# Editing a minibinder against a PilZ protein

The target is type IV pilus assembly PilZ, from Gammaproteobacteria.

Target sequence: MSEFRKHGRKLVKCAVRLTHKEFGEIVTETRDISETGVFVSCADLVSFVAIGERIQAKLYADCDSVSETHLEVVRLSDEGVGLAFI

Starting binder: QPKFLLIKEAIVLAELLLENGEEAADAYFDYVVDDRGLSQAETVEFLRRNENFVIRAVAKRQAGKFKSARERRRAERRLRRRLRELLRRKQQ

Structure prediction before any mutation:
Amino acid sequence: MSEFRKHGRKLVKCAVRLTHKEFGEIVTETRDISETGVFVSCADLVSFVAIGERIQAKLYADCDSVSETHLEVVRLSDEGVGLAFI
Amino acid sequence: QPKFLLIKEAIVLAELLLENGEEAADAYFDYVVDDRGLSQAETVEFLRRNENFVIRAVAKRQAGKFKSARERRRAERRLRRRLRELLRRKQQ
């Protein structure tokens, strides 16, 4: 367990739009969000991306705000994909 | 706040198209659009943009049902055709 800010990684379920040439543009949901990245609950995405691949995203935090960012795939699992902010 | 079809809902729609035919898929489309308060035109556009992802995701989920790669490709072609037909009907 790292020396930890009180809520470094939060369980936050909000919409995220991911854009990439291999899958086009999908909308899915986050499981958690931190200062360094997000985890998206979309196991189906695992077969379309590889570690290190870059994805454009729009995050709809709290469903009332949007931020555009670029993400890098850093983790693949049976439950979804871990993405880091670039 | 934008309201868009979630990819999981798109995959369910496509599974219905593959296994249950266009009536079930038509009903599900209308149900989700109404229940989620989506724009029908924007939902159609989203499904068009995500056609390949949805087809491949459904085919992967159904992989245990295919006897061969040829059978899988045939199912994917059929799903693509049915999805395009549904979207054409929902657009006008």

Every structure and outcome here is computed, and none comes from a binding measurement.

## Gln1 to Leu and Leu6 to Gln

Both edits fall in the binder's opening loop, where Gln1 has no steady contact and Leu6 rests on the target's Val27 and Glu29. Predicted binding is about unchanged, so the starting design remains the parent sequence. Leu1 grazes the target's Asp64, while Gln6 hydrogen-bonds to Glu29 but leaves Val27, perhaps an even trade.

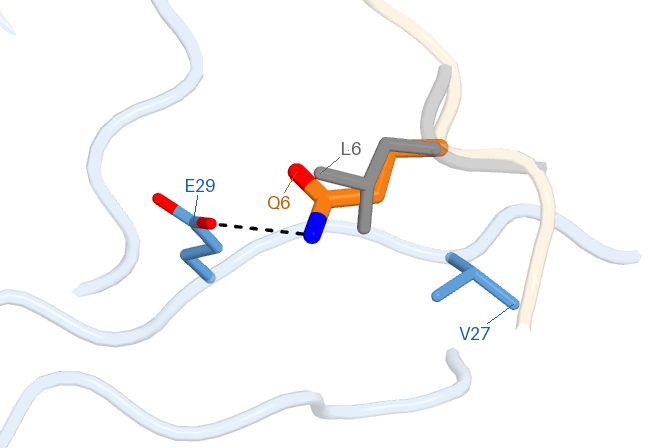
Leu6 to Gln beside the target's Val27 and Glu29, with the old side chain gray, the new one orange and target residues blue. Dashes in these pictures mark polar contacts in a single prediction; the description keeps to bonds found in a majority of the models.

## Phe53 to Trp

Phe53, in the binder's third helix, sits among the target's Phe23, Ile26, Asp44, Leu45 and Phe48. The edit is expected to reduce affinity and is dropped. No reliable bound structure emerges, possibly because this largely hydrophobic pocket cannot take the larger double ring.

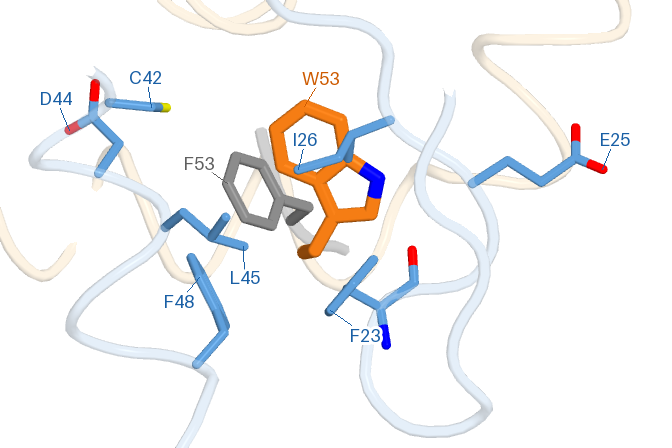
Phe53 to Trp amid the target's Phe23, Ile26, Leu45 and Phe48.

## Val12 to Lys and Asn50 to Met

Val12, in the binder's first helix, has no lasting target contact, while Asn50 in the third hydrogen-bonds to the backbone of the target's Glu25. The pair is predicted to be damaging and is discarded. The binder's placement becomes uncertain. Methionine cannot donate that hydrogen bond, though the new lysine could also be responsible.

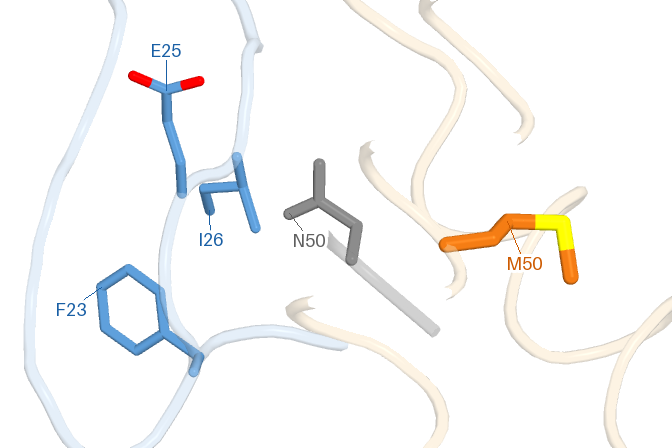
Asn50 to Met near the target's Phe23, Glu25 and Ile26.

## Phe4 to Leu and Ala27 to Gly

The loop residue Phe4 lies against the target's Arg17 and Val27. The binder's own Ala27, in its second helix, makes no steady contact. These edits are predicted to be tolerated, with no gain to carry forward. Leu4 keeps the same partners, suggesting that a nonaromatic hydrophobic side chain can serve here.

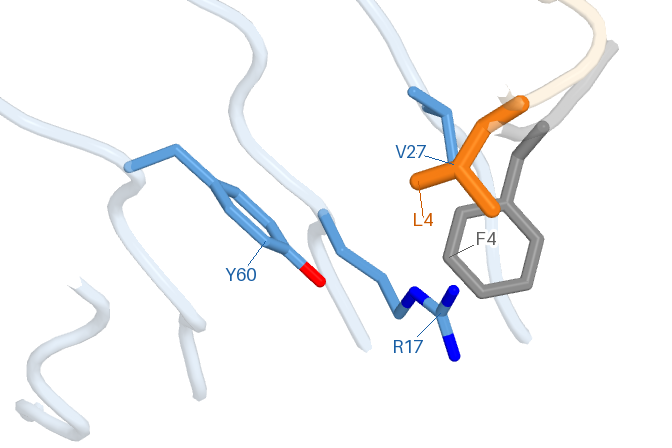
Phe4 to Leu with the target's Arg17, Val27 and Tyr60.

## Phe46 to Leu and Asn50 to Tyr

In the binder's third helix, Phe46 leans on the target's Val27 and Asn50 bonds to the Glu25 backbone. Together the edits are expected to hurt, and neither is kept. The complex cannot be modelled with confidence. Less cover for Val27 or a bulky ring replacing the small amide could each be the cause.

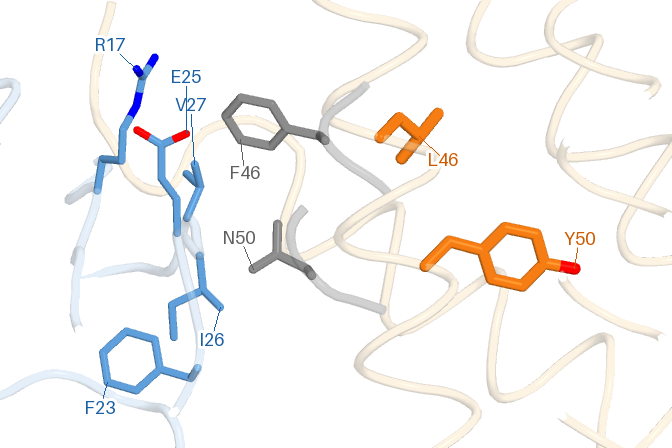
Phe46 to Leu and Asn50 to Tyr, overlaid on the parent's pose near the target's Glu25, Ile26 and Val27.

## Leu6 to Pro

This mutant changes only Leu6, the loop residue lying on the target's Val27 and Glu29. Predicted binding is essentially unchanged, and the parent sequence stays. Pro6 only brushes Val27, and the binder's Lys8 loses its salt bridge to Glu29, so neither that bridge nor leucine's packing seems essential.

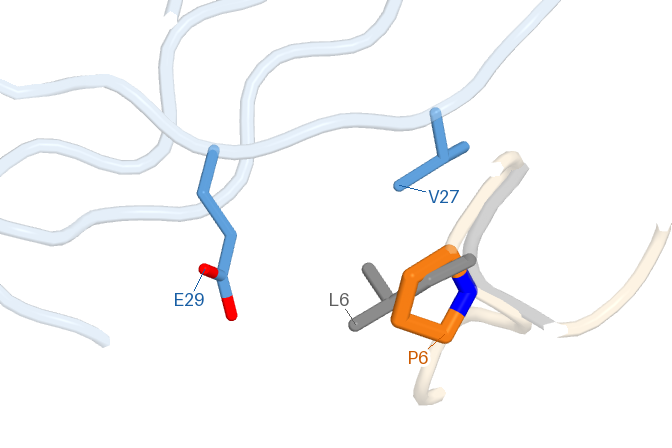
Leu6 to Pro beside the target's Val27 and Glu29.

## Leu5 to Ile and Asn50 to Ala

The binder's Leu5 skims the target's Val27 from the loop, and Asn50 reaches the Glu25 backbone. Predicted binding is reduced, so the mutant is set aside. Its docking is uncertain. Leucine to isoleucine is a modest change, which casts suspicion on the lost amide at 50 without isolating it.

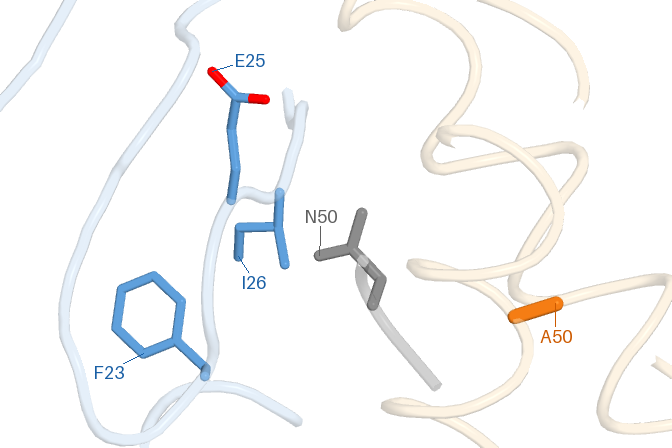
Asn50 to Ala, overlaid on the parent's pose by the target's Phe23, Glu25 and Ile26.

## Leu6 to Val and Lys60 to Leu

Leu6 touches the target's Val27 and Glu29, while Lys60, in the binder's third helix, meets Ser47. The combination is expected to reduce affinity and is not retained. No dependable complex is predicted. Since position 6 accepts even proline, the likelier cause is losing a positive charge near the target's acidic Asp44, but the edits are not tried separately.

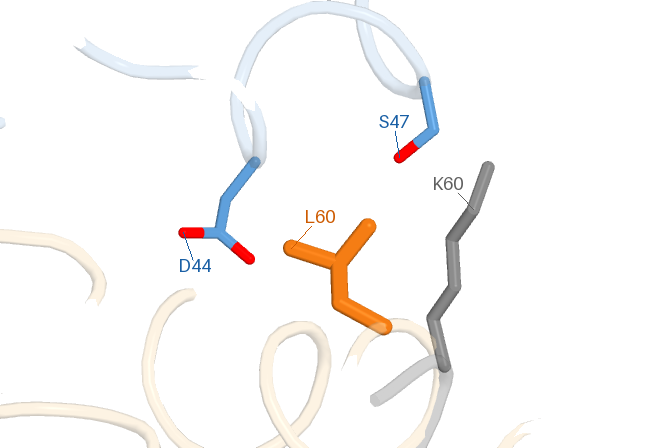
Lys60 to Leu, overlaid on the parent's pose near the target's Asp44 and Ser47.

## Arg56 to Gln

Arg56 extends from the binder's third helix onto the target's Phe48. The edit is predicted to be tolerated but no better, leaving the parent sequence in place. Gln56 still lies against the ring, so at this stage packing probably matters more than charge.

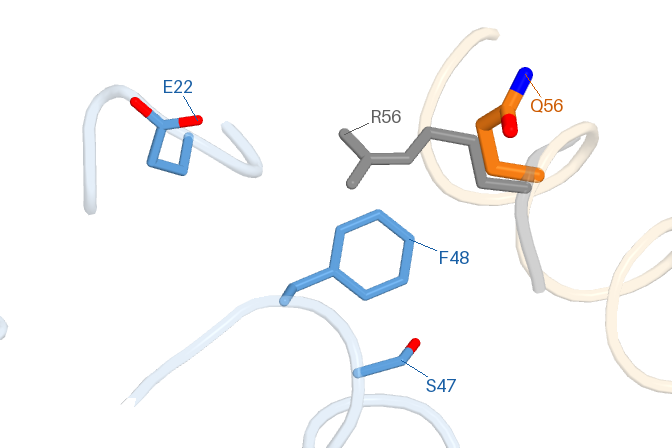
Arg56 to Gln with the target's Glu22, Ser47 and Phe48.

## Val12 to Glu and Leu83 to Phe

Neither Val12 in the binder's first helix nor Leu83 in its fourth contacts the target steadily. The pair is expected to enhance affinity, and this mutant becomes the parent sequence. The new residues make no steady contact either, so the interface does not explain the gain. An effect on the binder's own fold is possible.

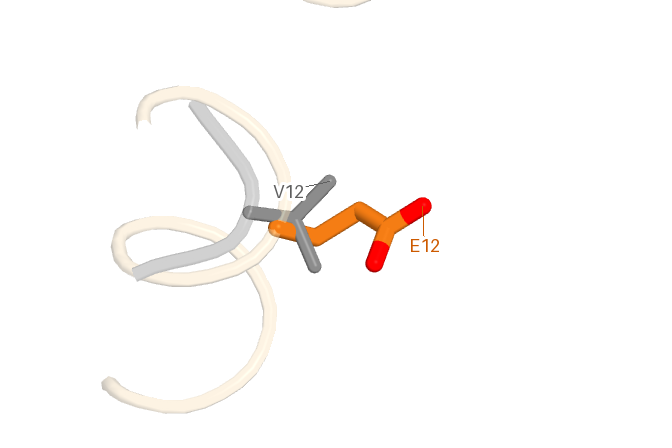
Val12 to Glu, with no target residue close enough to draw.

## Asn50 to Gln

The binder's Asn50 hydrogen-bonds to the backbone of the target's Glu25, and this edit lengthens it by one carbon. Predicted binding is improved, and Gln50 joins the parent sequence. It lies against Ile26 and bonds to the backbone of Val27 instead. The extra reach probably lets the amide engage the target's strand while adding packing.

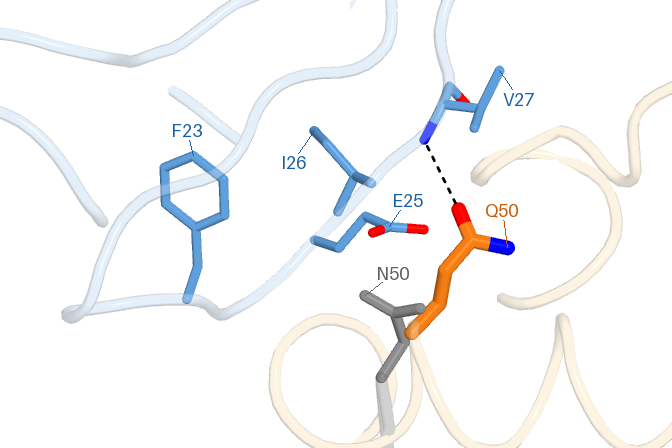
Asn50 to Gln alongside the target's Glu25, Ile26 and Val27.

## Ile7 to Val

Ile7, in the binder's first helix, now touches the target's Ile26, Val27 and Thr28 and shares a backbone hydrogen bond with Val27. The edit is expected to help and is carried forward. Val7 keeps all of these contacts, and the binder's Gln50 gains packing against Val27. Removing a methyl group may let the neighbors settle closer to the strand.

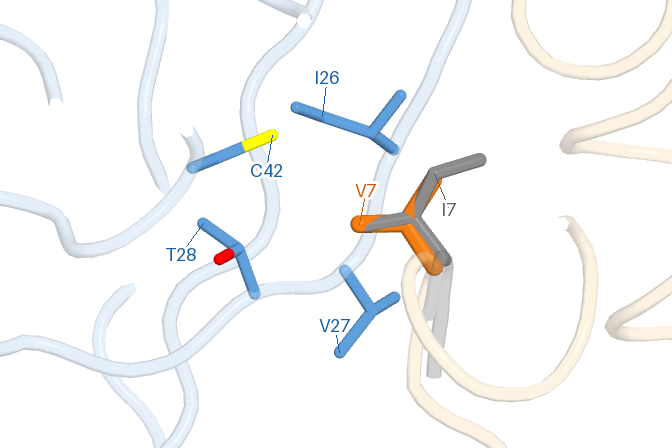
Ile7 to Val with the target's Ile26, Val27, Thr28 and Cys42.

## Leu6 to Phe and Lys65 to Arg

The binder's Leu6 lies across the target's Val27, Thr28 and Glu29, while Lys65 in the third helix has no steady partner. This mutant is predicted to be advantageous and becomes the parent sequence.

Phe6 keeps leucine's contacts and also reaches Ala15, while Arg65 stays off the target. Elsewhere in the binder, Phe53 gains a backbone hydrogen bond to the target's Phe23, and Val7 stops packing against Val27. The ring's broader coverage is a plausible reason for the gain, though Arg65 may contribute.

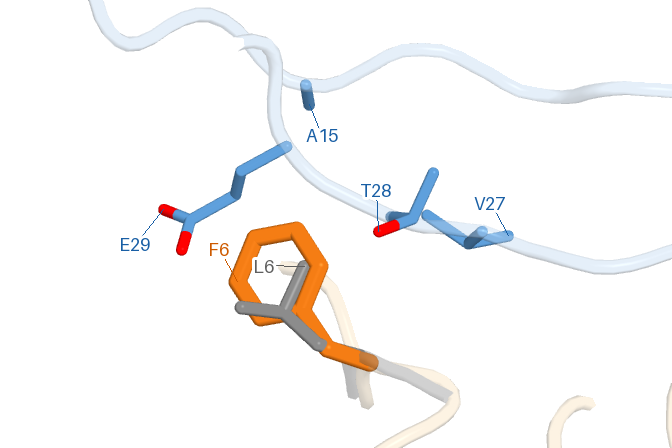
Leu6 to Phe with the target's Ala15, Val27, Thr28 and Glu29.

## Arg49 to Met

Arg49, in the binder's third helix, forms a salt bridge with the target's Glu25 but also sits near the positive Arg17. Predicted binding is about the same, so arginine stays. Met49 still rests on Glu25, and losing the attraction may be offset by losing the repulsion. The binder's Pro2 also picks up the target's Tyr60, while Phe53 loses its backbone bond.

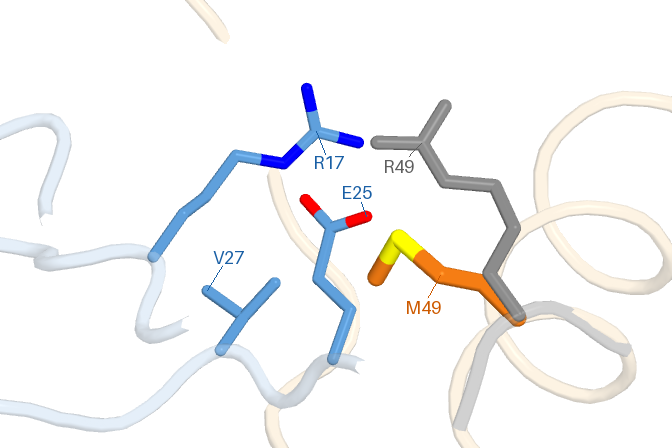
Arg49 to Met near the target's Arg17, Glu25 and Val27.

## Phe4 to Gly and Lys60 to His

The binder's Phe4 now covers the target's Ala15, Val27 and Tyr60, and Lys60 lies against Phe48. These edits are expected to hurt and are dropped. Gly4 makes no steady contact, His60 shifts to Ser47, and the binder's Arg49 loses its bridge to Glu25. Uncovering the hydrophobic patch is a likely cost, but histidine may share the blame.

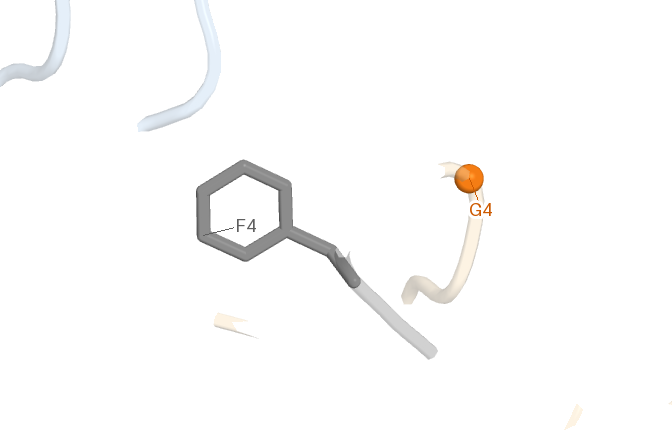
Phe4 to Gly, with the old binder overlaid on the new pose and no target residue close enough to draw.

## Gln50 to Leu and Phe53 to Tyr

The binder's Gln50 touches the target's Ile26 and bonds to the Val27 backbone, while Phe53 fills the pocket lined by Phe23, Ile26, Cys42, Asp44, Leu45 and Phe48. Predicted binding is greatly reduced, and the parent sequence stands. No trustworthy complex emerges. Leucine cannot make the side-chain hydrogen bond and tyrosine brings a hydroxyl into oily surroundings, so either could be costly.

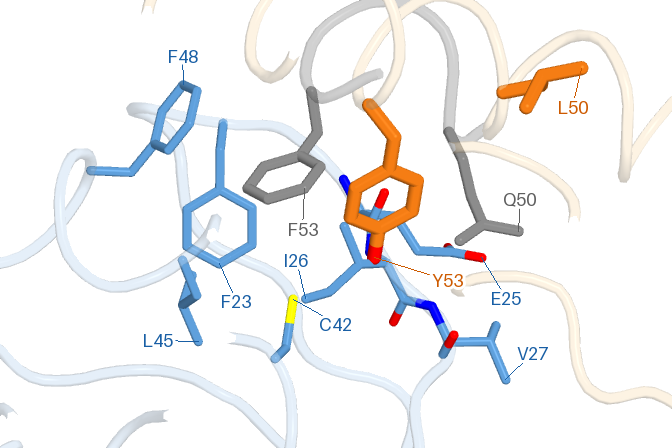
Gln50 to Leu and Phe53 to Tyr, overlaid on the parent's pose among the target's Phe23, Ile26, Val27, Leu45 and Phe48.

## Gln50 to His and Asn52 to Met

Gln50 engages the target's Ile26 and Val27, and nearby Asn52 lightly touches Glu22, Phe23 and Gly24. The pair is expected to reduce affinity and is not kept. His50 preserves the packing and backbone bond, and Met52 settles on Phe23, but the binder's Arg56 loses a salt bridge to Glu22. That loss may matter, although the earlier tolerance of Gln56 leaves the explanation uncertain.

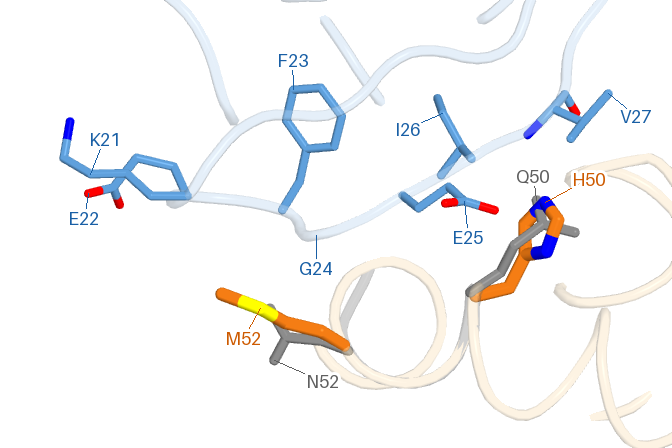
Gln50 to His and Asn52 to Met along the target's Glu22, Phe23, Ile26 and Val27.

## Phe6 to Lys and Gln50 to Glu

The binder's Phe6 spans the target's Ala15, Val27, Thr28 and Glu29, while Gln50 bonds to the Val27 backbone. The edits are predicted to be severely damaging and are discarded. The binder has no reliable placement. Charged glutamate cannot donate a hydrogen bond and may be repelled by the target's Glu25, while lysine gives up the ring's coverage. Their separate effects are unknown.

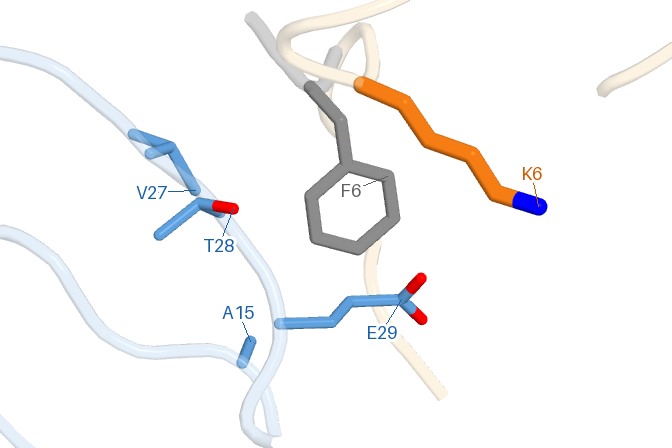
Phe6 to Lys, overlaid on the parent's pose by the target's Ala15, Val27, Thr28 and Glu29.

## Phe53 to Pro

Phe53 occupies the target's hydrophobic pocket and shares a backbone hydrogen bond with Phe23. Proline is expected to reduce affinity sharply and is not adopted. The bound structure becomes uncertain, probably because proline both leaves the pocket largely empty and disrupts the binder's third helix.

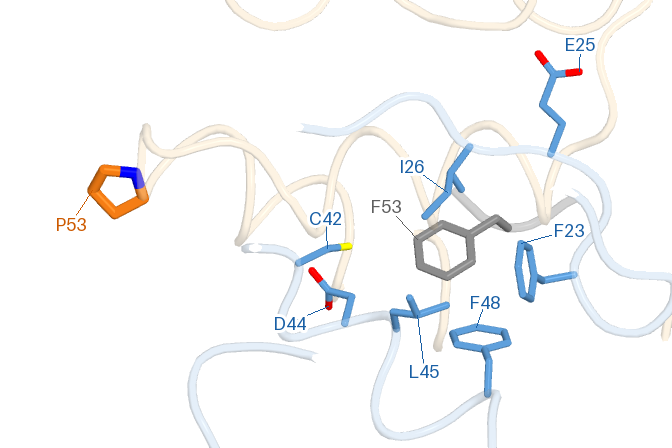
Phe53 to Pro, overlaid on the parent's pose amid the target's Phe23, Ile26, Leu45 and Phe48.

## The final design

The best design carries Leu6 to Phe, Ile7 to Val, Val12 to Glu, Asn50 to Gln, Lys65 to Arg and Leu83 to Phe. Its predicted binding is much better than the starting binder's, and its interface is modelled with confidence.

Final binder: QPKFLFVKEAIELAELLLENGEEAADAYFDYVVDDRGLSQAETVEFLRRQENFVIRAVAKRQAGRFKSARERRRAERRLRRRFRELLRRKQQ

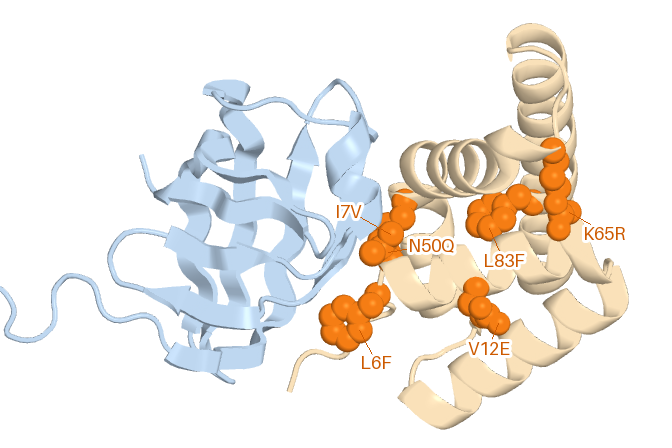
The whole final complex, with the target pale blue, the binder pale orange and side chains that differ from the start as orange spheres.

## What this target wants from a binder

The predictions favor phenylalanine at binder position 53, in the pocket around the target's Phe23, Ile26, Leu45 and Phe48. Along the target's Glu25 to Glu29 strand, they favor glutamine at 50 and a compact valine at 7, both hydrogen-bonded to the Val27 backbone. Hydrophobic residues at 4, 6 and 46 cover Val27 and its surroundings, with phenylalanine at each in the best design, though position 6 is fairly forgiving.

At the rim, the binder's Arg49, Arg56 and Arg61 pair with the target's Glu25, Glu22 and Asp44. Methionine at 49 and glutamine at 56 are each predicted to be tolerated, while Arg61 is untested.

The predictions argue most directly against tryptophan or proline at 53. On the weaker evidence of paired edits, they also discourage tyrosine at 53, hydrophobic or acidic residues at 50, glycine at 4 and replacing Lys60.